Student: The target is a DUF4926 domain-containing protein from Microcystis: MQTVQLFQQVKLCGDVPDTIFKKGDQGTIVEYLPPNEQQSEAGYLLEMFDNNETLDVIAVPISWITSIN

The starting antibody Fv, numbered sequentially along each chain, is: VH: EVQLQQSGAELVKPGASVKLSCTASGFSIKKSLIHWVKQRPEQGLEWIGRIDPGDGETKYDPKFQGKATITADTSSNAAYLQLSSLTSEDTAVYFCARRRYTASYWGQGTLVTVSS VL: DIVLTQSPASLAVSLGQRATISCRASESVFLIILDSLHWYQQKPGQPPKLLIYRASKLASGIPTRFSGSGSRTDFTLTINPVEADDVATYYCQQSNLDYYAFGGGTKLEIK

Tutor: All structures and binding outcomes here are computed predictions, not measurements.

Student: The first design has L:I33M and L:L97I. L:I33 lies against target L33, Q39, G43, A59 and V60, and L:L97 against P17. What happens?

Tutor: Predicted affinity increases, and this becomes the parent sequence. L:M33 keeps those neighbors and adds A42 and P61, while L:I97 stays on P17. The longer, flexible methionine may fill this patch better, though the two substitutions share the credit.

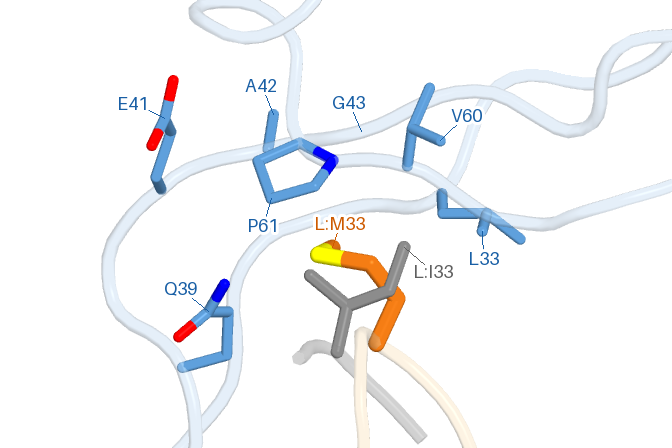
L:I33M near target L33, Q39, A42, G43, V60 and P61, with the old side chain gray, the new one orange and the target's residues blue. These views use one predicted model apiece and draw its polar contacts as dashes; only those that persist from model to model count as bonds in the text.

Student: What about H:K31Y with L:Y100K? H:K31 forms salt bridges with target D50 and E53 and touches L55; L:Y100 hydrogen-bonds to D18.

Tutor: The design is more likely to bind, by the model, so both are kept. H:Y31 gives up the salt bridges but hydrogen-bonds to D50 and rests against D50 and L55. L:K100 pairs with D18. Either the ring or the new charge pair could account for the gain.

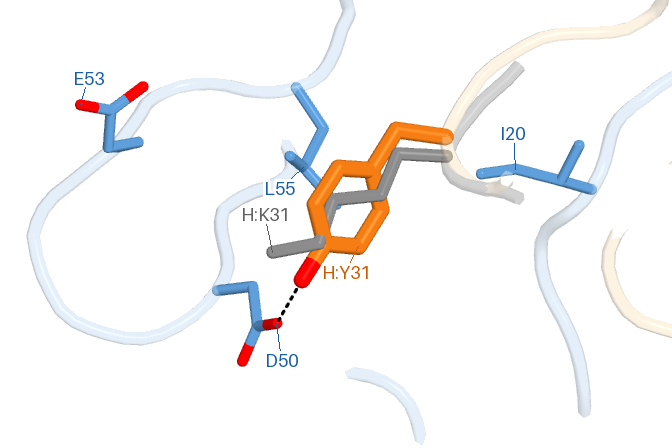
H:K31Y with target I20, D50, E53 and L55.

Student: Take L:F30W, L:I32D and L:M33P, all in CDR-L1. L:F30 touches target N36, Q38 and Q39, L:I32 touches W64, and L:M33 fills its patch.

Tutor: Predicted affinity decreases sharply, and the parent sequence stays. L:W30 keeps Q38 and makes a backbone hydrogen bond to N36, but L:D32 leaves W64, and L:P33 holds only A59, V60 and P61. Lost nonpolar contact is a likely cause.

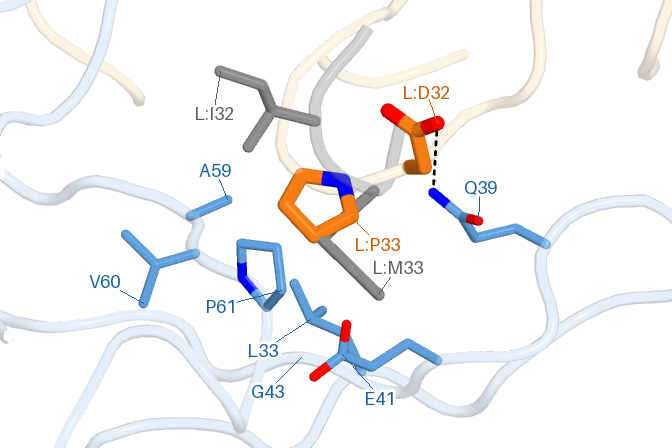
L:M33P and L:I32D with target L33, Q39, G43, A59, V60 and P61.

Student: And H:Y101G with L:S95Y? H:Y101, in CDR-H3, lies on target L45 and V57, and its backbone hydrogen-bonds to D56. L:S95 only grazes D18.

Tutor: The pair is predicted to be very harmful and is dropped. The model cannot place this antibody confidently, so there are no new contacts to interpret. Glycine removes the ring and may loosen the loop, but the added tyrosine could also be responsible.

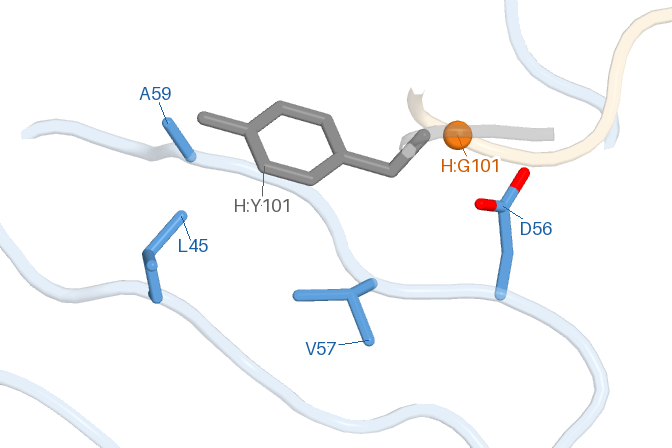
H:Y101G with target L45, D56, V57 and A59.

Student: Suppose that ring changes through H:Y101H, while L:I97F replaces the residue on target P17.

Tutor: By the model, this design is much less likely to bind, and neither is kept. Both new residues retain the old partners, so the contacts do not explain it. Histidine may be too polar for L45 and V57, or phenylalanine too bulky beside P17.

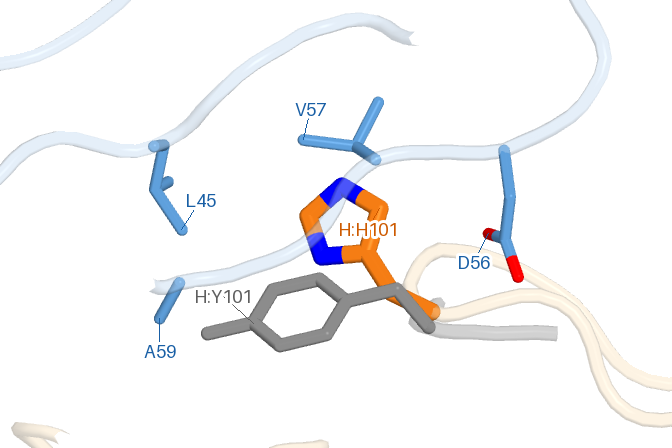
H:Y101H with target L45, D56, V57 and A59.

Student: How do H:T102D and L:D35E fare? Neither original residue has a steady contact with the target.

Tutor: Together they are predicted to be helpful and join the parent sequence. H:D102 makes no steady contact either, L:E35 just brushes target Q38, and L:L34 gains contact with A59. An indirect effect on the loops is possible, but the contacts say little.

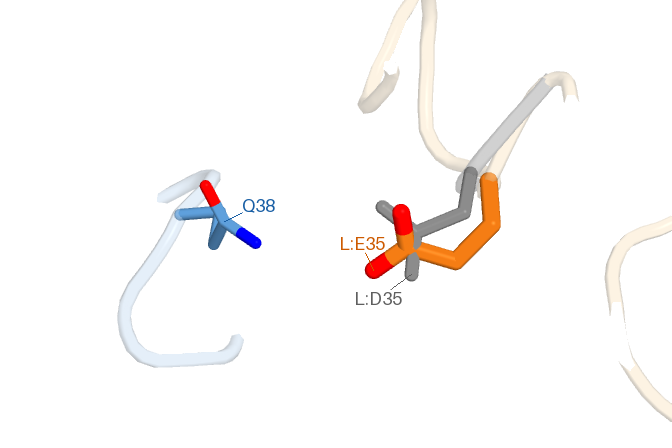
L:D35E with target Q38.

Student: Consider H:S32G, H:A103D and L:V29A. H:S32 skims target I20, and the other two have no stable partner.

Tutor: Predicted affinity increases, and all three are carried forward. Their own contacts are unchanged. Elsewhere, framework residue L:R72 gains a salt bridge with target E37 and leaves Q38, while H:R100 loses a salt bridge with D56. That trade offers no clear explanation.

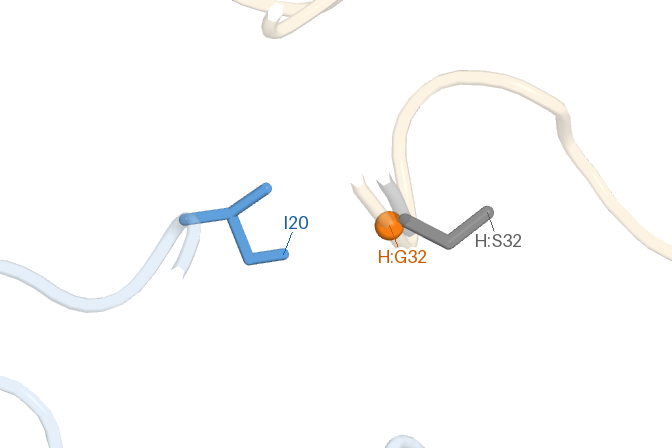
H:S32G with target I20.

Student: What follows from H:K30N and L:S28A? H:K30 is at the fringe of target I20, and L:S28 hydrogen-bonds to Q38.

Tutor: They are predicted to be harmless but no real help, so the parent sequence stands. H:N30 still grazes I20, and L:A28 loses the hydrogen bond. That bond may be dispensable, or offset by new ones from H:R100 to the backbone of target T54 and from the L:M33 backbone to N36.

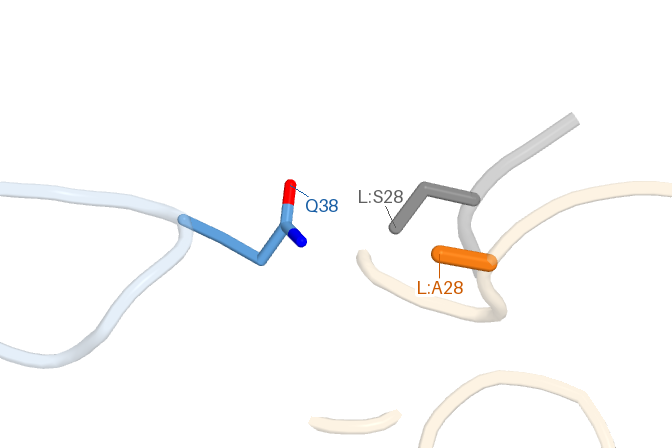
L:S28A with target Q38.

Student: How about L:M33P with L:K100Y? The methionine spans its patch, and the lysine pairs with target D18.

Tutor: Binding is much less likely, by the model, and both are discarded. Proline again reaches only A59, V60 and P61. L:Y100 hydrogen-bonds to D18 in place of the salt bridge, and L:R72 loses its salt bridge with E37. Since an earlier parent sequence carried that tyrosine, proline is the stronger suspect.

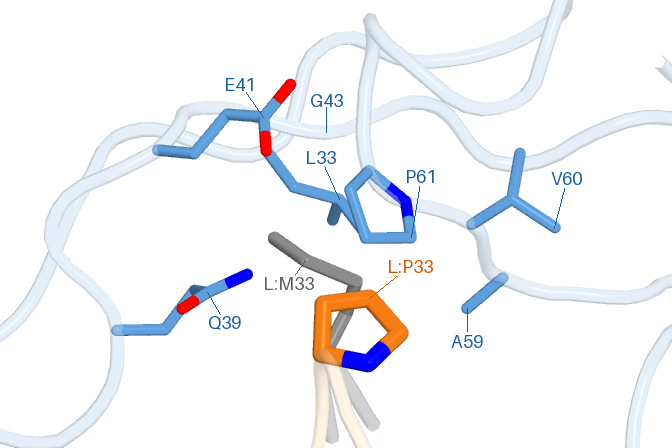
L:M33P with target L33, Q39, G43, A59, V60 and P61.

Student: Now H:G32D, H:R100N and L:S95K. H:G32 and L:S95 lightly touch target I20 and D18 respectively, and H:R100 lies against D56.

Tutor: There is a large decrease in predicted affinity, so none is kept. L:K95 gains a salt bridge with D18 and H:N100 still touches D56, but H:D32 puts a negative charge near D56 just as the arginine's positive charge disappears. Repulsion is plausible, and the L:R72 salt bridge with E37 also goes.

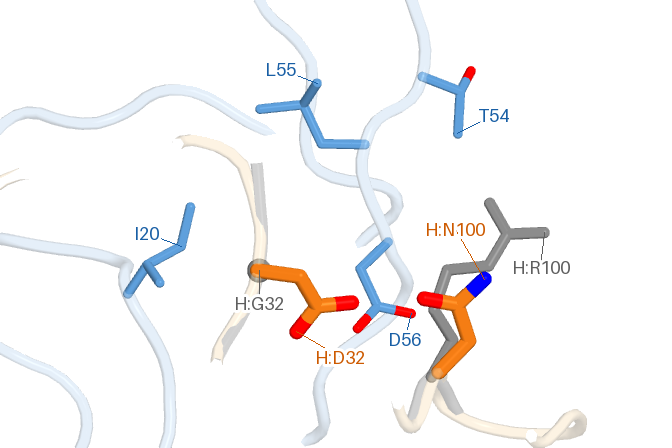
H:R100N and H:G32D with target I20, T54, L55 and D56.

Student: What if L:I32D and L:M33P come without L:F30W? They replace the residues on target W64 and the patch around A59.

Tutor: They are predicted to be strongly harmful here too, and are left out. L:D32 hardly reaches Q39, and L:P33 only brushes Q39 and P61. The tryptophan is therefore not needed for a large loss. Aspartate is a poor substitute for a nonpolar side chain, and proline may distort the loop.

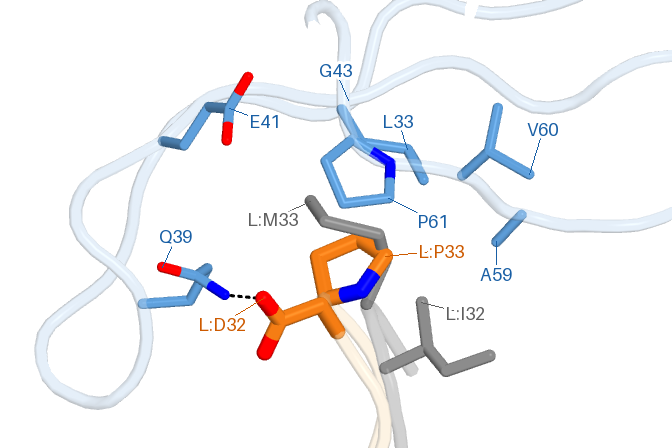
L:M33P and L:I32D with target L33, Q39, G43, A59, V60 and P61.

Student: And H:R99F with H:Y101V? H:R99 grazes target D56, while H:Y101 covers L45 and V57.

Tutor: Predicted affinity decreases greatly, leaving the parent sequence as it is. H:F99 has no steady partner. H:V101 loses L45 and the backbone hydrogen bond, keeping only faint contact with D56 and V57. Valine is probably too short, although losing the arginine may matter too.

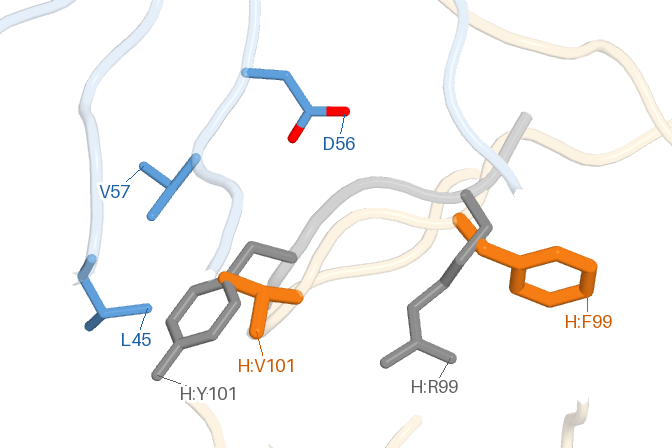
H:Y101V and H:R99F with target L45, D56 and V57.

Student: What do H:Y31F and L:K100R do? H:Y31 hydrogen-bonds to target D50 and rests on D50 and L55; L:K100 pairs with D18.

Tutor: Predicted affinity holds about steady, and they are not adopted. H:F31 keeps the packing without the hydrogen bond, and L:R100 keeps the salt bridge. This suggests that the ring matters more than its hydroxyl, and that either positive side chain suits D18.

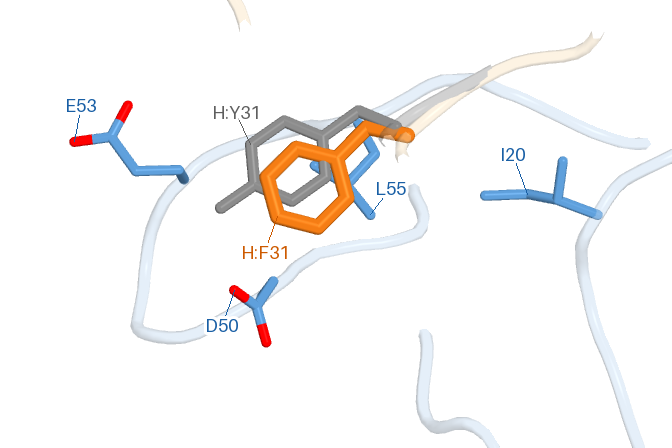
H:Y31F with target I20, D50, E53 and L55.

Student: Take H:R100F and L:I32M, whose original residues lie against target D56 and W64 respectively.

Tutor: The model makes this design far less likely to bind, so it is set aside. H:F100 touches L55 and D56, and L:M32 keeps W64. However, H:Y101 loses L45, L:F30 loses Q39 and L:M33 loses A59. The substitutions may unsettle their neighbors, and phenylalanine offers D56 no complementary charge.

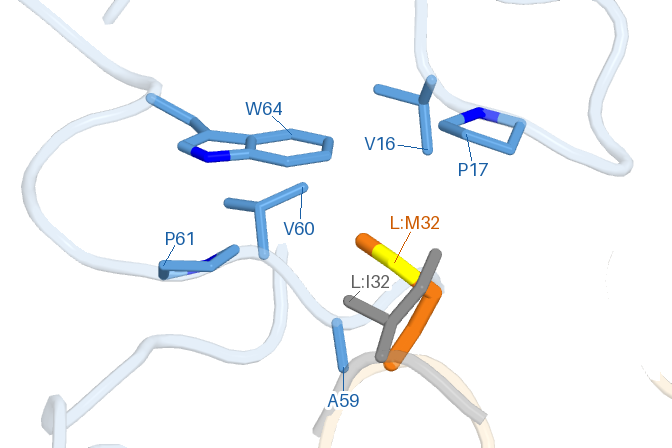
L:I32M with target V16, P17, A59, V60, P61 and W64.

Student: How about L:L31K and L:K100N? L:L31 rests against target D18, and L:K100 forms the salt bridge with it.

Tutor: The combination is predicted to be very harmful and is not kept. Neither new residue contacts the target steadily, so the relocated lysine does not take over the salt bridge. H:D55 also loses its pairing with target K22, and H:L33 its contact with T19, suggesting a weaker hold on that whole loop.

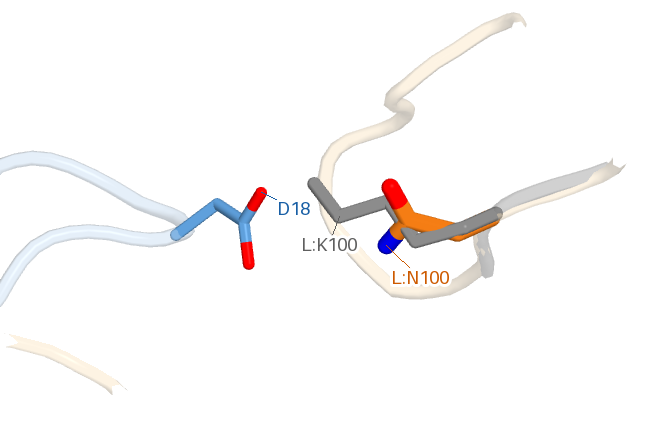
L:K100N with target D18.

Student: Which design is best overall?

Tutor: The seventh, which is much more likely to bind than the start, by the model, and has a confidently predicted interface. It carries H:K31Y, H:S32G, H:T102D, H:A103D, L:V29A, L:I33M, L:D35E, L:L97I and L:Y100K.

Its sequence is: VH: EVQLQQSGAELVKPGASVKLSCTASGFSIKYGLIHWVKQRPEQGLEWIGRIDPGDGETKYDPKFQGKATITADTSSNAAYLQLSSLTSEDTAVYFCARRRYDDSYWGQGTLVTVSS VL: DIVLTQSPASLAVSLGQRATISCRASESAFLIMLESLHWYQQKPGQPPKLLIYRASKLASGIPTRFSGSGSRTDFTLTINPVEADDVATYYCQQSNIDYKAFGGGTKLEIK

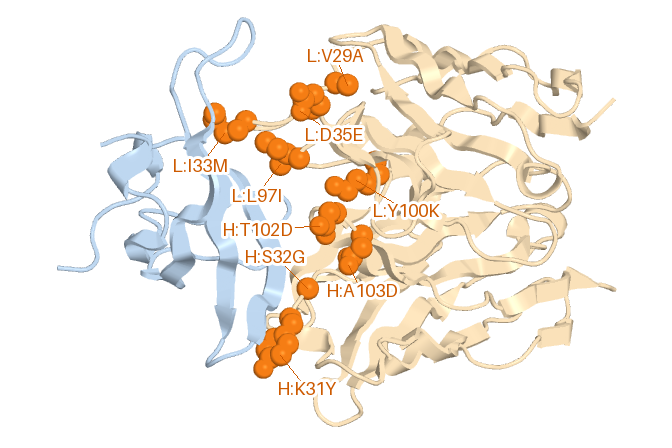
The whole final complex, with the target pale blue, the binder pale orange and side chains that differ from the start as orange spheres.

Student: What does this target want from a binder?

Tutor: The predictions favor nonpolar packing supported by charge pairs, though substitutions always came in groups, so individual roles are inferred. The packing comes from methionine at L:33 on the target patch around Q39, A59 and P61, isoleucine at L:32 on W64, and tyrosine at H:101 on L45 and V57. An aromatic ring at H:31 suits target D50 and L55, and L:I97 covers P17.

For charge, they favor lysine or arginine at L:100 facing target D18, with L:L31 alongside, and arginine at H:100 near D56. The best design also pairs H:D52 and H:D55 with target K22, and L:R72 with E37, though these positions are never varied.

The predictions argue against proline at L:33, aspartate at L:32 or H:32, smaller residues at H:101, and removing the positive charges beside target D18 and D56.